# Side-chain swaps in a nanobody against a DUF3144 protein

The target, a DUF3144 domain-containing protein from Oceanospirillaceae, presents a mostly helical surface where aromatic and aliphatic side chains lie among acids and amides. A binder has to cover the nonpolar groups without stranding their polar neighbors away from water. All structures and binding effects described here come from computation, not experiment.

Target sequence: MSTDENLFDEAFVEATNRLIEIANEMGAKYGDHKMGVAFIYAAARYNAYIAAGSVTDADELAGKRDKAVEYFTDRFRQLYDGNLQDYIANFDEYMGAAAEEEATAETAH

Starting nanobody, 112 residues: EVQLVESGGGLVQAGGSLRLSCVASGIPSLSPFMAWYRQPPGNERDWVATILLDRTGYADSVKGRFTVSRDNAKNTLYLQMNSLEPEDTATYYCWDVVRKIWGQGTLVTVSS

Co-folded model of the target and the binder:
Amino acid sequence: MSTDENLFDEAFVEATNRLIEIANEMGAKYGDHKMGVAFIYAAARYNAYIAAGSVTDADELAGKRDKAVEYFTDRFRQLYDGNLQDYIANFDEYMGAAAEEEATAETAH
Amino acid sequence: EVQLVESGGGLVQAGGSLRLSCVASGIPSLSPFMAWYRQPPGNERDWVATILLDRTGYADSVKGRFTVSRDNAKNTLYLQMNSLEPEDTATYYCWDVVRKIWGQGTLVTVSS
Repeated sequence: MSTDENLFDEAFVEATNRLIEIANEMGAKYGDHKMGVAFIYAAARYNAYIAAGSVTDADELAGKRDKAVEYFTDRFRQLYDGNLQDYIANFDEYMGAAAEEEATAETAH
Repeated sequence: EVQLVESGGGLVQAGGSLRLSCVASGIPSLSPFMAWYRQPPGNERDWVATILLDRTGYADSVKGRFTVSRDNAKNTLYLQMNSLEPEDTATYYCWDVVRKIWGQGTLVTVSS
């Protein structure tokens, strides 16, 4: 695990923006729900690789399994909850009041 | 329309302090992911600090002297700058990482 206090630096910003751009592109192409599930899988897979890199063999990793799962899920929960609160607070802007009006008109009977 | 407006810049002697503000308008709440950048005269825009929820990161040149924070009730991002040096002279910008928008900038001049 990195002990660098500057984890949240300019490279972090660039990486997060690039990953979101890829997810948006694939969501448009394959559907948002499928992309959402795929993104969770990819995050889990990559973070398991990171955890494996912190140990020297499978027995050591097995001994840290429960802690590794707890660490990942706690970090994800905090980040996801923070982003959900952002969407709640800024819903009309992010989802578009005009887009909602347009979608409502399209589905009107 | 969403806009970011920085303020609090000015002329200060070396060793002094300034507190910059970045006020967001046209939105109910700041994004969880904000940053400060600065552009020294005649140079490129450099990263200064990041805040993501309760986590922060700082450029080596400002670590220990600058503190980023926010007040969500006021829709305001802050940069507390202490022990200012002439090398800190720059136009300071806030950046909303989620919305991908820059503020207009506020000039900080540190005299020796």

Both chains are numbered sequentially, with no antibody numbering scheme. In the starting model, binder F33, T50, L52 and V97 cover a patch formed by target F8, F12, V13, T16 and L79. Binder P28, P32 and R99 meet a more polar stretch from target D86 to Y94. Each mutant is built on the current lead, initially this starting design, and compared with it.

## 1. S31N/V98I

Binder S31 in CDR1 and V98 in CDR3 both graze target D86 and Y94. The predicted effect of S31N/V98I on binding is unfavorable. The larger side chains still only graze the same residues, so the contacts do not explain the loss, and neither swap can be singled out.

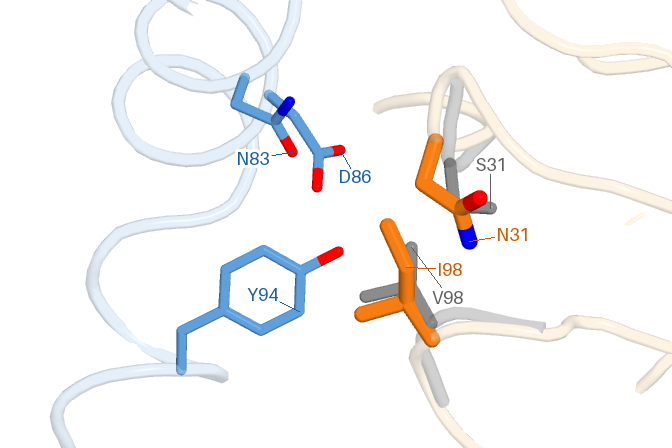
S31N and V98I near target N83, D86 and Y94, with old side chains in gray, new ones in orange and target residues in blue. Each close-up shows one of several predicted models, with close polar atoms joined by dashes; only those that persist from model to model count as bonds in the text.

## 2. L30S

Binder L30 in CDR1 makes only marginal contact with target D86. With L30S applied, predicted binding is maintained. Serine is just as peripheral, suggesting that the leucine contributes little. The current lead is retained.

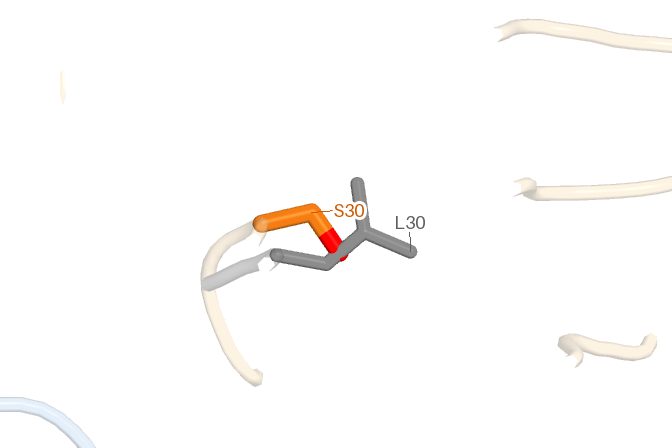
L30S, with no target residue near enough to be drawn.

## 3. F33E/R99Y

Binder F33 in CDR1 lies against target F12, V13 and T16. R99 in CDR3 hydrogen-bonds to target N90 and Y94 and forms a salt bridge with E93. For F33E/R99Y, the prediction is a severe impairment. No reliable bound arrangement emerges. Placing an acid on a nonpolar patch and removing a salt bridge could each be costly, but their effects cannot be separated here.

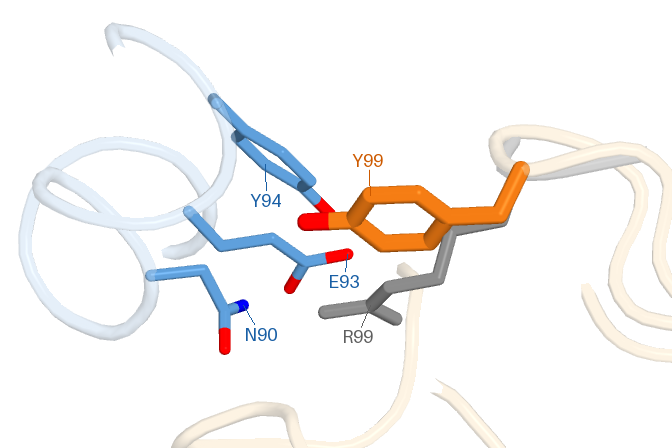
R99Y laid onto the earlier design's pose, beside target N90, E93 and Y94.

## 4. T50F

Binder T50 in CDR2 rests on target F8 and hydrogen-bonds to its backbone. Carrying T50F, the binder is predicted to bind far worse than the current lead. Its position on the target becomes uncertain. Phenylalanine has no hydroxyl for that hydrogen bond and is probably too large for the space.

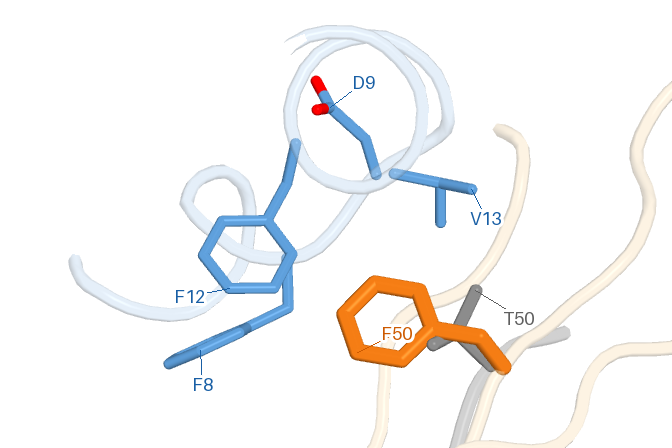
T50F with target F8, D9, F12 and V13.

## 5. G57H

Binder G57 in CDR2 sits just within reach of target E5 and F8. Taken on its own, G57H appears to disfavor modelled binding. Histidine adds packing against target N6, F8 and D9, yet this brings no benefit. The ring may crowd the target, or the binder's backbone may need glycine's flexibility.

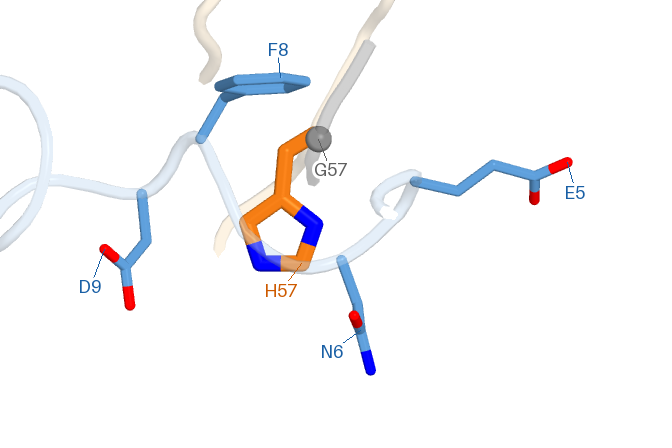
G57H with target E5, N6, F8 and D9.

## 6. R99F

Binder R99 engages target N90, E93 and Y94 through charge, hydrogen bonds and packing. Adding R99F to the binder is expected to make binding weaker. Phenylalanine keeps only the packing on Y94. Elsewhere, binder V98 gains contact with Y94, while L52 loses target L79. An aromatic ring apparently cannot make up for arginine's polar interactions.

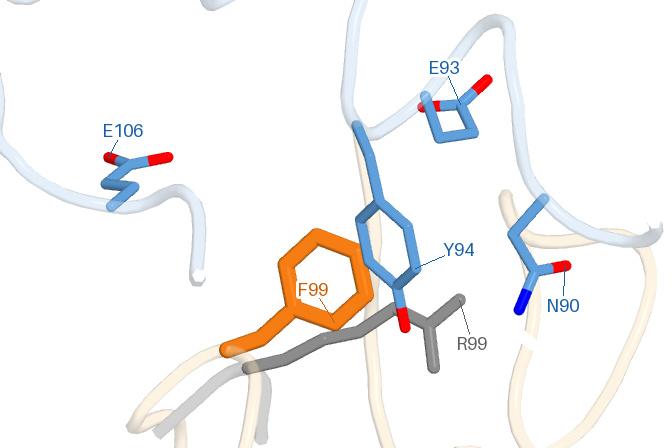
R99F with target N90, E93, Y94 and E106.

## 7. S29R/P32L

In CDR1, binder S29 brushes target A89 and N90, and P32 rests on D86. The predicted effect of S29R/P32L is favorable, and this mutant becomes the current lead.

R29 packs against target A89 and makes a backbone hydrogen bond to N90. L32 spreads over target G82, N83 and D86, with a backbone hydrogen bond to D86. Longer side chains plausibly cover this helix better, since its glycine and alanine leave room for a close approach. The gain comes although binder L52 loses target L79 and R99 loses its hydrogen bond to Y94. This comparison cannot divide the credit between the swaps.

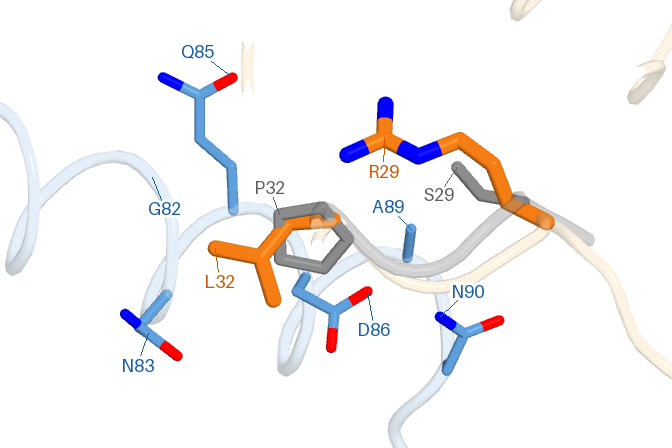
S29R and P32L with target G82, N83, D86, A89 and N90.

## 8. P28T

In the current lead, binder P28 in CDR1 contacts target N90. With P28T applied, computed binding is essentially unchanged. Threonine only skims target N90 and E93, while binder F33 regains contact with target T16 and L52 with L79. These shifts may offset one another, and the swap is not kept.

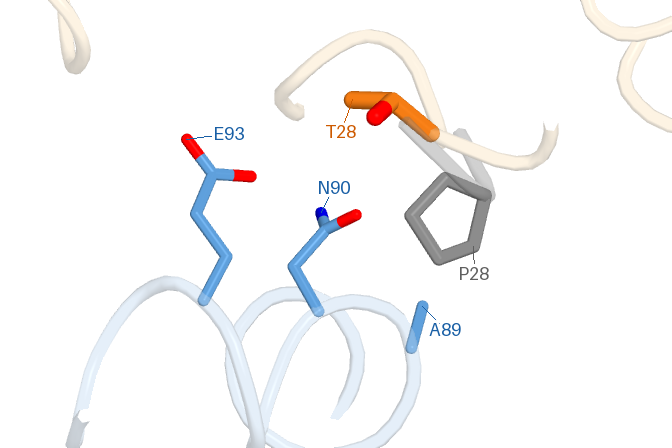
P28T with target A89, N90 and E93.

## 9. G57Y

Binder G57 now has only a faint contact with target F8. The model points to a large impairment from G57Y. The complex cannot be placed with confidence. Together with the histidine mutant, this suggests that position 57 has little room for a ring, although a need for glycine's backbone freedom would also fit.

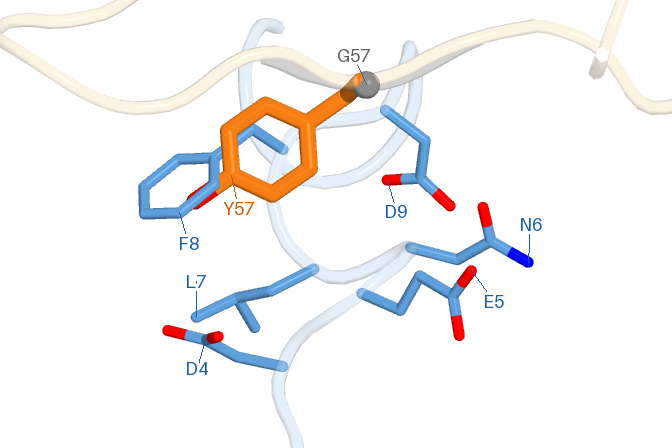
G57Y laid onto the earlier design's pose, beside target D4 through D9.

## 10. L53Y/V97T

Binder L53 in CDR2 covers target L79 and G82, and V97 in CDR3 lies on target V13. Carrying L53Y/V97T, the binder is expected to bind worse than the current lead. Tyrosine keeps G82 but loses L79, and threonine barely reaches target V13 and N17. Both swaps give up aliphatic packing, so either or both could be responsible.

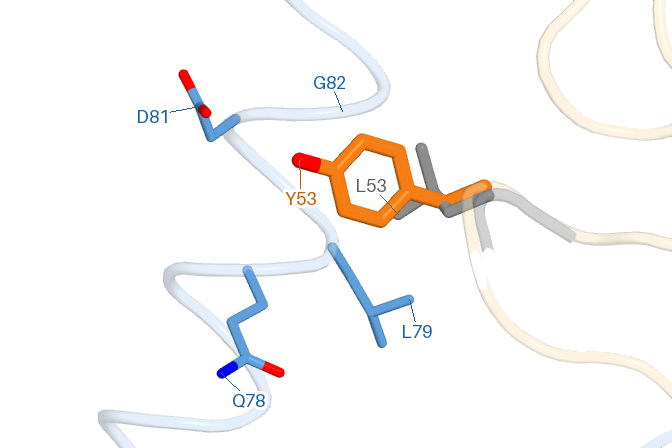
L53Y with target Q78, L79, D81 and G82.

## 11. P28A

Binder P28 still rests against target N90. Taken on its own, P28A appears to favor predicted binding, and it joins S29R/P32L in the current lead.

Alanine makes only light contact with target N90 and E93. Binder F33 recovers target T16 and L52 recovers L79, while R99 stops packing on E93 but keeps the salt bridge. The neutral P28T mutant recovers the same nonpolar contacts, so they alone do not explain the gain. A small, unbranched residue may let CDR1 settle better than proline or threonine does.

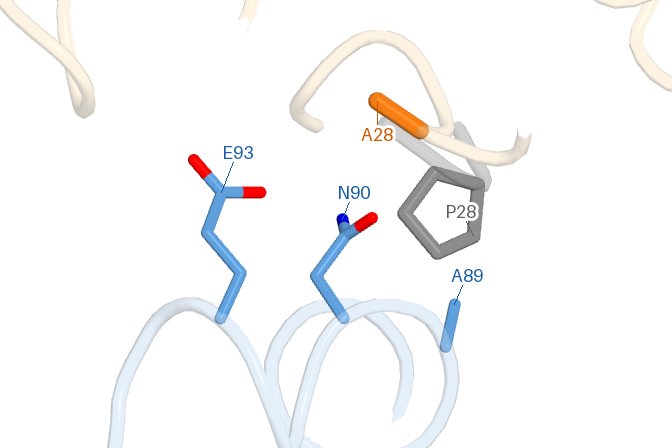
P28A with target A89, N90 and E93.

## 12. R99H

In the current lead, binder R99 hydrogen-bonds to target N90, pairs with E93 and lies against Y94. Adding R99H is predicted to make binding much weaker.

Histidine packs on Y94 and hydrogen-bonds to it, but loses the links to N90 and E93. Binder I27 and A28 pick up contacts with N90, while L32 loses target G82. Like phenylalanine, histidine is shorter than arginine and mostly uncharged, so both results point to a need for a long cation that reaches E93.

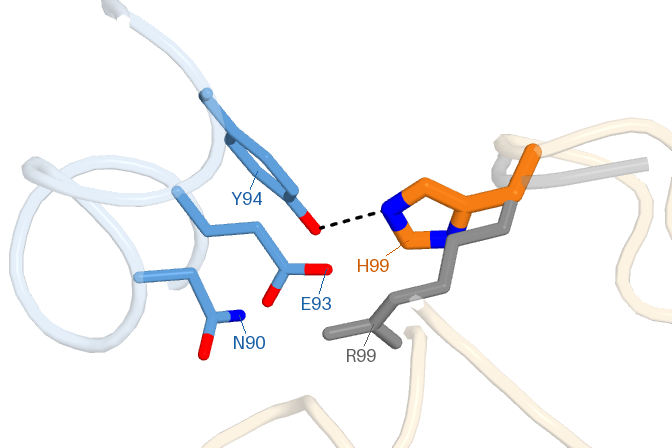
R99H with target N90, E93 and Y94.

## 13. L30K/R55P

Binder L30 grazes target D86. R55 in CDR2 packs against target F8 and hydrogen-bonds to Q78, though it lies near the like-charged target R75. The computed effect of L30K/R55P is strongly unfavorable. No dependable complex is obtained. Because position 30 tolerates serine, suspicion falls on the proline, which removes arginine's side chain and may distort CDR2. Lysine is not tested alone, however.

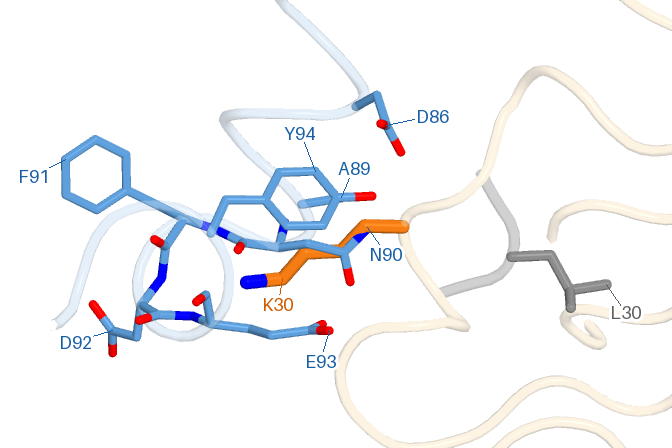
L30K laid onto the earlier design's pose, beside target D86 and A89 through Y94.

## 14. L53R

Binder L53 spans target L79 and G82. With L53R applied, predicted binding is reduced. Arginine keeps G82, forms a salt bridge with target D81 and hydrogen-bonds to the backbone of Q78, but it loses L79, as tyrosine does. Nonpolar contact with L79 seems to be worth more than these polar bonds, which must compete with water.

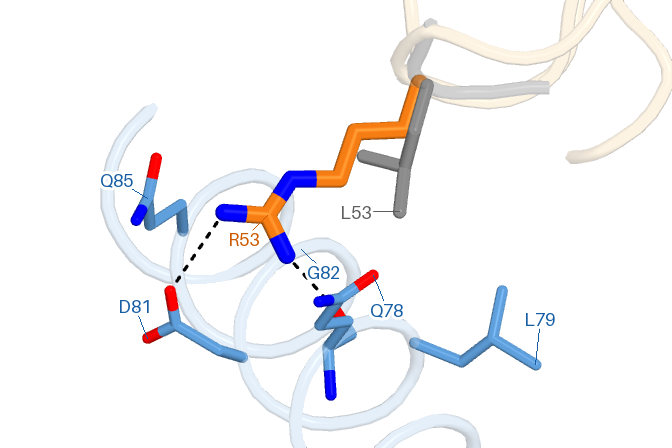
L53R with target Q78, L79, D81, G82 and Q85.

## 15. R29N

Binder R29 lies across target A89 and N90, with a backbone hydrogen bond to N90. R29N is a probable impairment in the model. Asparagine keeps that bond and the A89 contact and adds a hydrogen bond to the A89 backbone, but it no longer packs on N90. Arginine's length, or its positive charge near an acidic surface, probably matters more than the added bond.

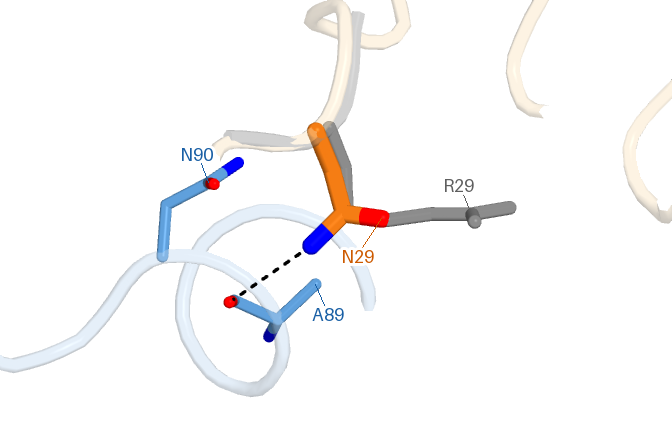
R29N with target A89 and N90.

## 16. T50E/L52F

In CDR2, binder T50 packs on target F8 and bonds to its backbone, while L52 fits among target F8, F12 and L79. Carrying T50E/L52F, the binder is predicted to bind far worse than the current lead. The model finds no convincing placement. Glutamate would bring a negative charge near target D9, and phenylalanine may overfill the leucine's niche. Neither swap is isolated, but T50F also suggests that position 50 resists enlargement.

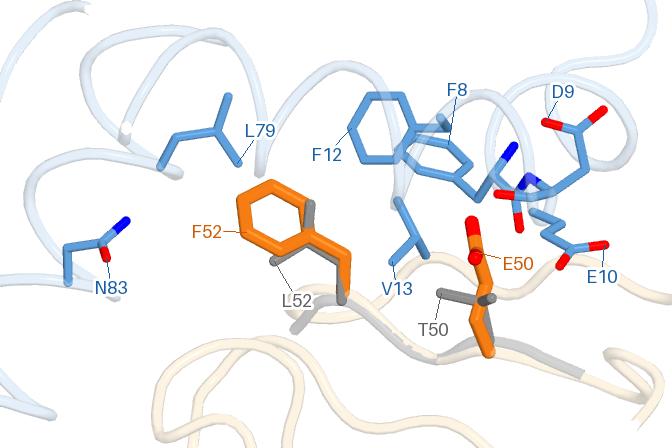
T50E and L52F laid onto the earlier design's pose, beside target F8, D9, F12, V13 and L79.

## 17. R29S

Binder R29 covers target A89 and N90, and this swap restores the starting serine. Taken on its own, R29S appears to disfavor computed binding. The backbone hydrogen bond to N90 survives, but the packing on both residues disappears. In agreement with R29N, this indicates that the arginine side chain itself contributes to the current lead.

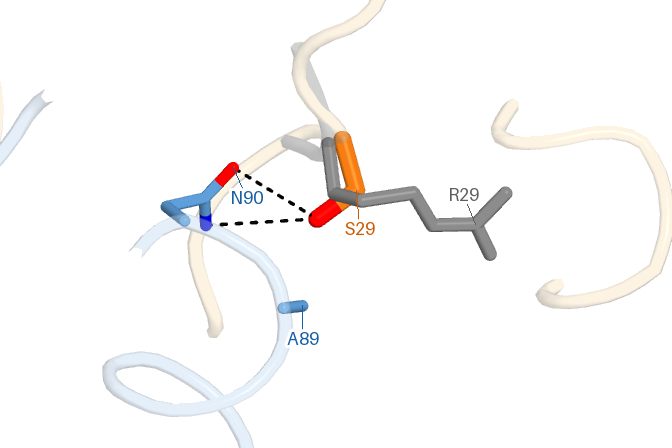
R29S with target A89 and N90.

## 18. T56S

Binder T56 in CDR2 lies at the fringe of target E5 and F8. Adding T56S is expected to leave binding about the same. Serine stays at the fringe, near target D4, E5 and F8, and binder R55 loses its hydrogen bond to target Q78. Neither that bond nor the threonine methyl seems important. The current lead stands.

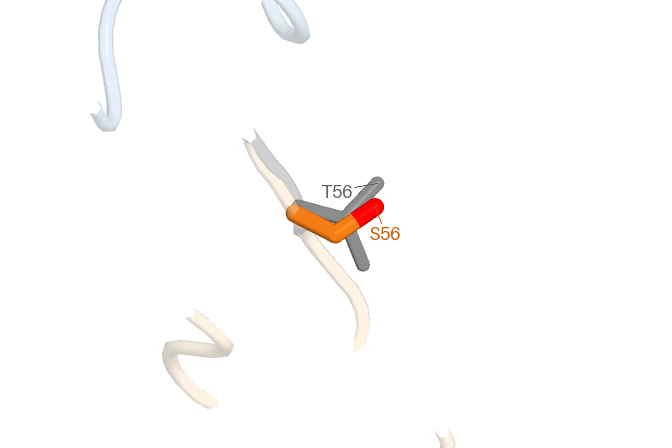
T56S, with no target residue within drawing range.

## 19. F33W/Y58H

Binder F33 covers target F12, V13 and T16, while Y58 in CDR2 just reaches target E5. The predicted effect of F33W/Y58H is unfavorable. Tryptophan contacts the same residues as phenylalanine, and histidine remains marginal, near target E5 and N6. The contacts offer no clear explanation and do not show which swap is responsible.

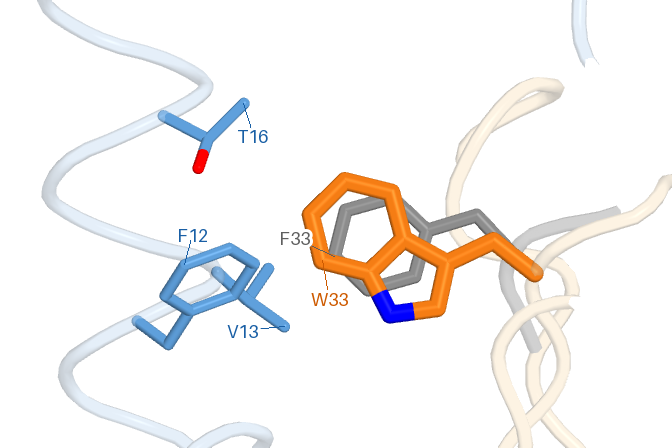
F33W with target F12, V13 and T16.

## The resulting design

The best design carries P28A/S29R/P32L, all in CDR1. It is predicted to bind far better than the starting nanobody, with moderate confidence in the modelled interface.

Final sequence: EVQLVESGGGLVQAGGSLRLSCVASGIARLSLFMAWYRQPPGNERDWVATILLDRTGYADSVKGRFTVSRDNAKNTLYLQMNSLEPEDTATYYCWDVVRKIWGQGTLVTVSS

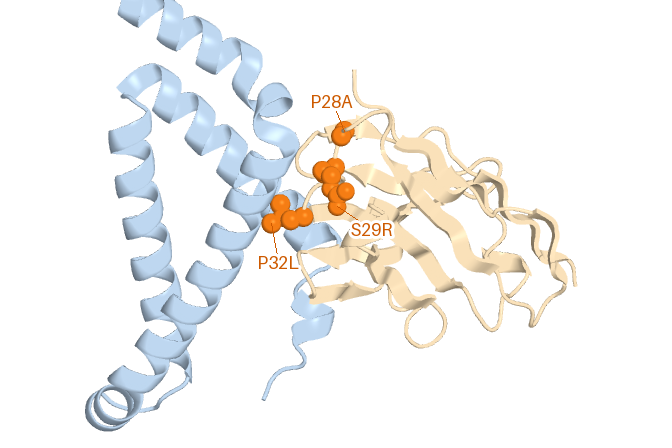
The final complex, with the target in pale blue, the binder in pale orange and side chains that differ from the start as orange spheres.

## What the predictions favor at this site

On the patch formed by target F8, F12, V13, T16 and L79, the predictions favor keeping the binder's nonpolar set of F33, L52, L53 and V97, although only L53 is probed alone. They also favor a small hydrogen-bonding residue, T50, against the F8 backbone, and glycine at position 57. Binder R55 on target F8, W47 on D9 and E10, and K63 bonded to N6 complete this side, but their individual contributions are untested.

Along target G82 to Y94, the preferred binder residues are a long cation at 99 to pair with E93, arginine at 29 across A89 and N90, and a small alanine at 28. Leucine at 32 covers target G82, N83 and D86, though its benefit is not isolated. Peripheral positions 30 and 56 each tolerate serine.

The predictions argue against rings at binder positions 50, 57 and 99, shorter side chains at 29, and trading the contact with target L79 for a salt bridge. Mutants with an acid at 33 or 50, or proline at 55, also fare very poorly, though each carries a second swap. Added contacts alone are a poor guide here, since G57H, L53R and R29N all make new ones and are all predicted to bind more weakly.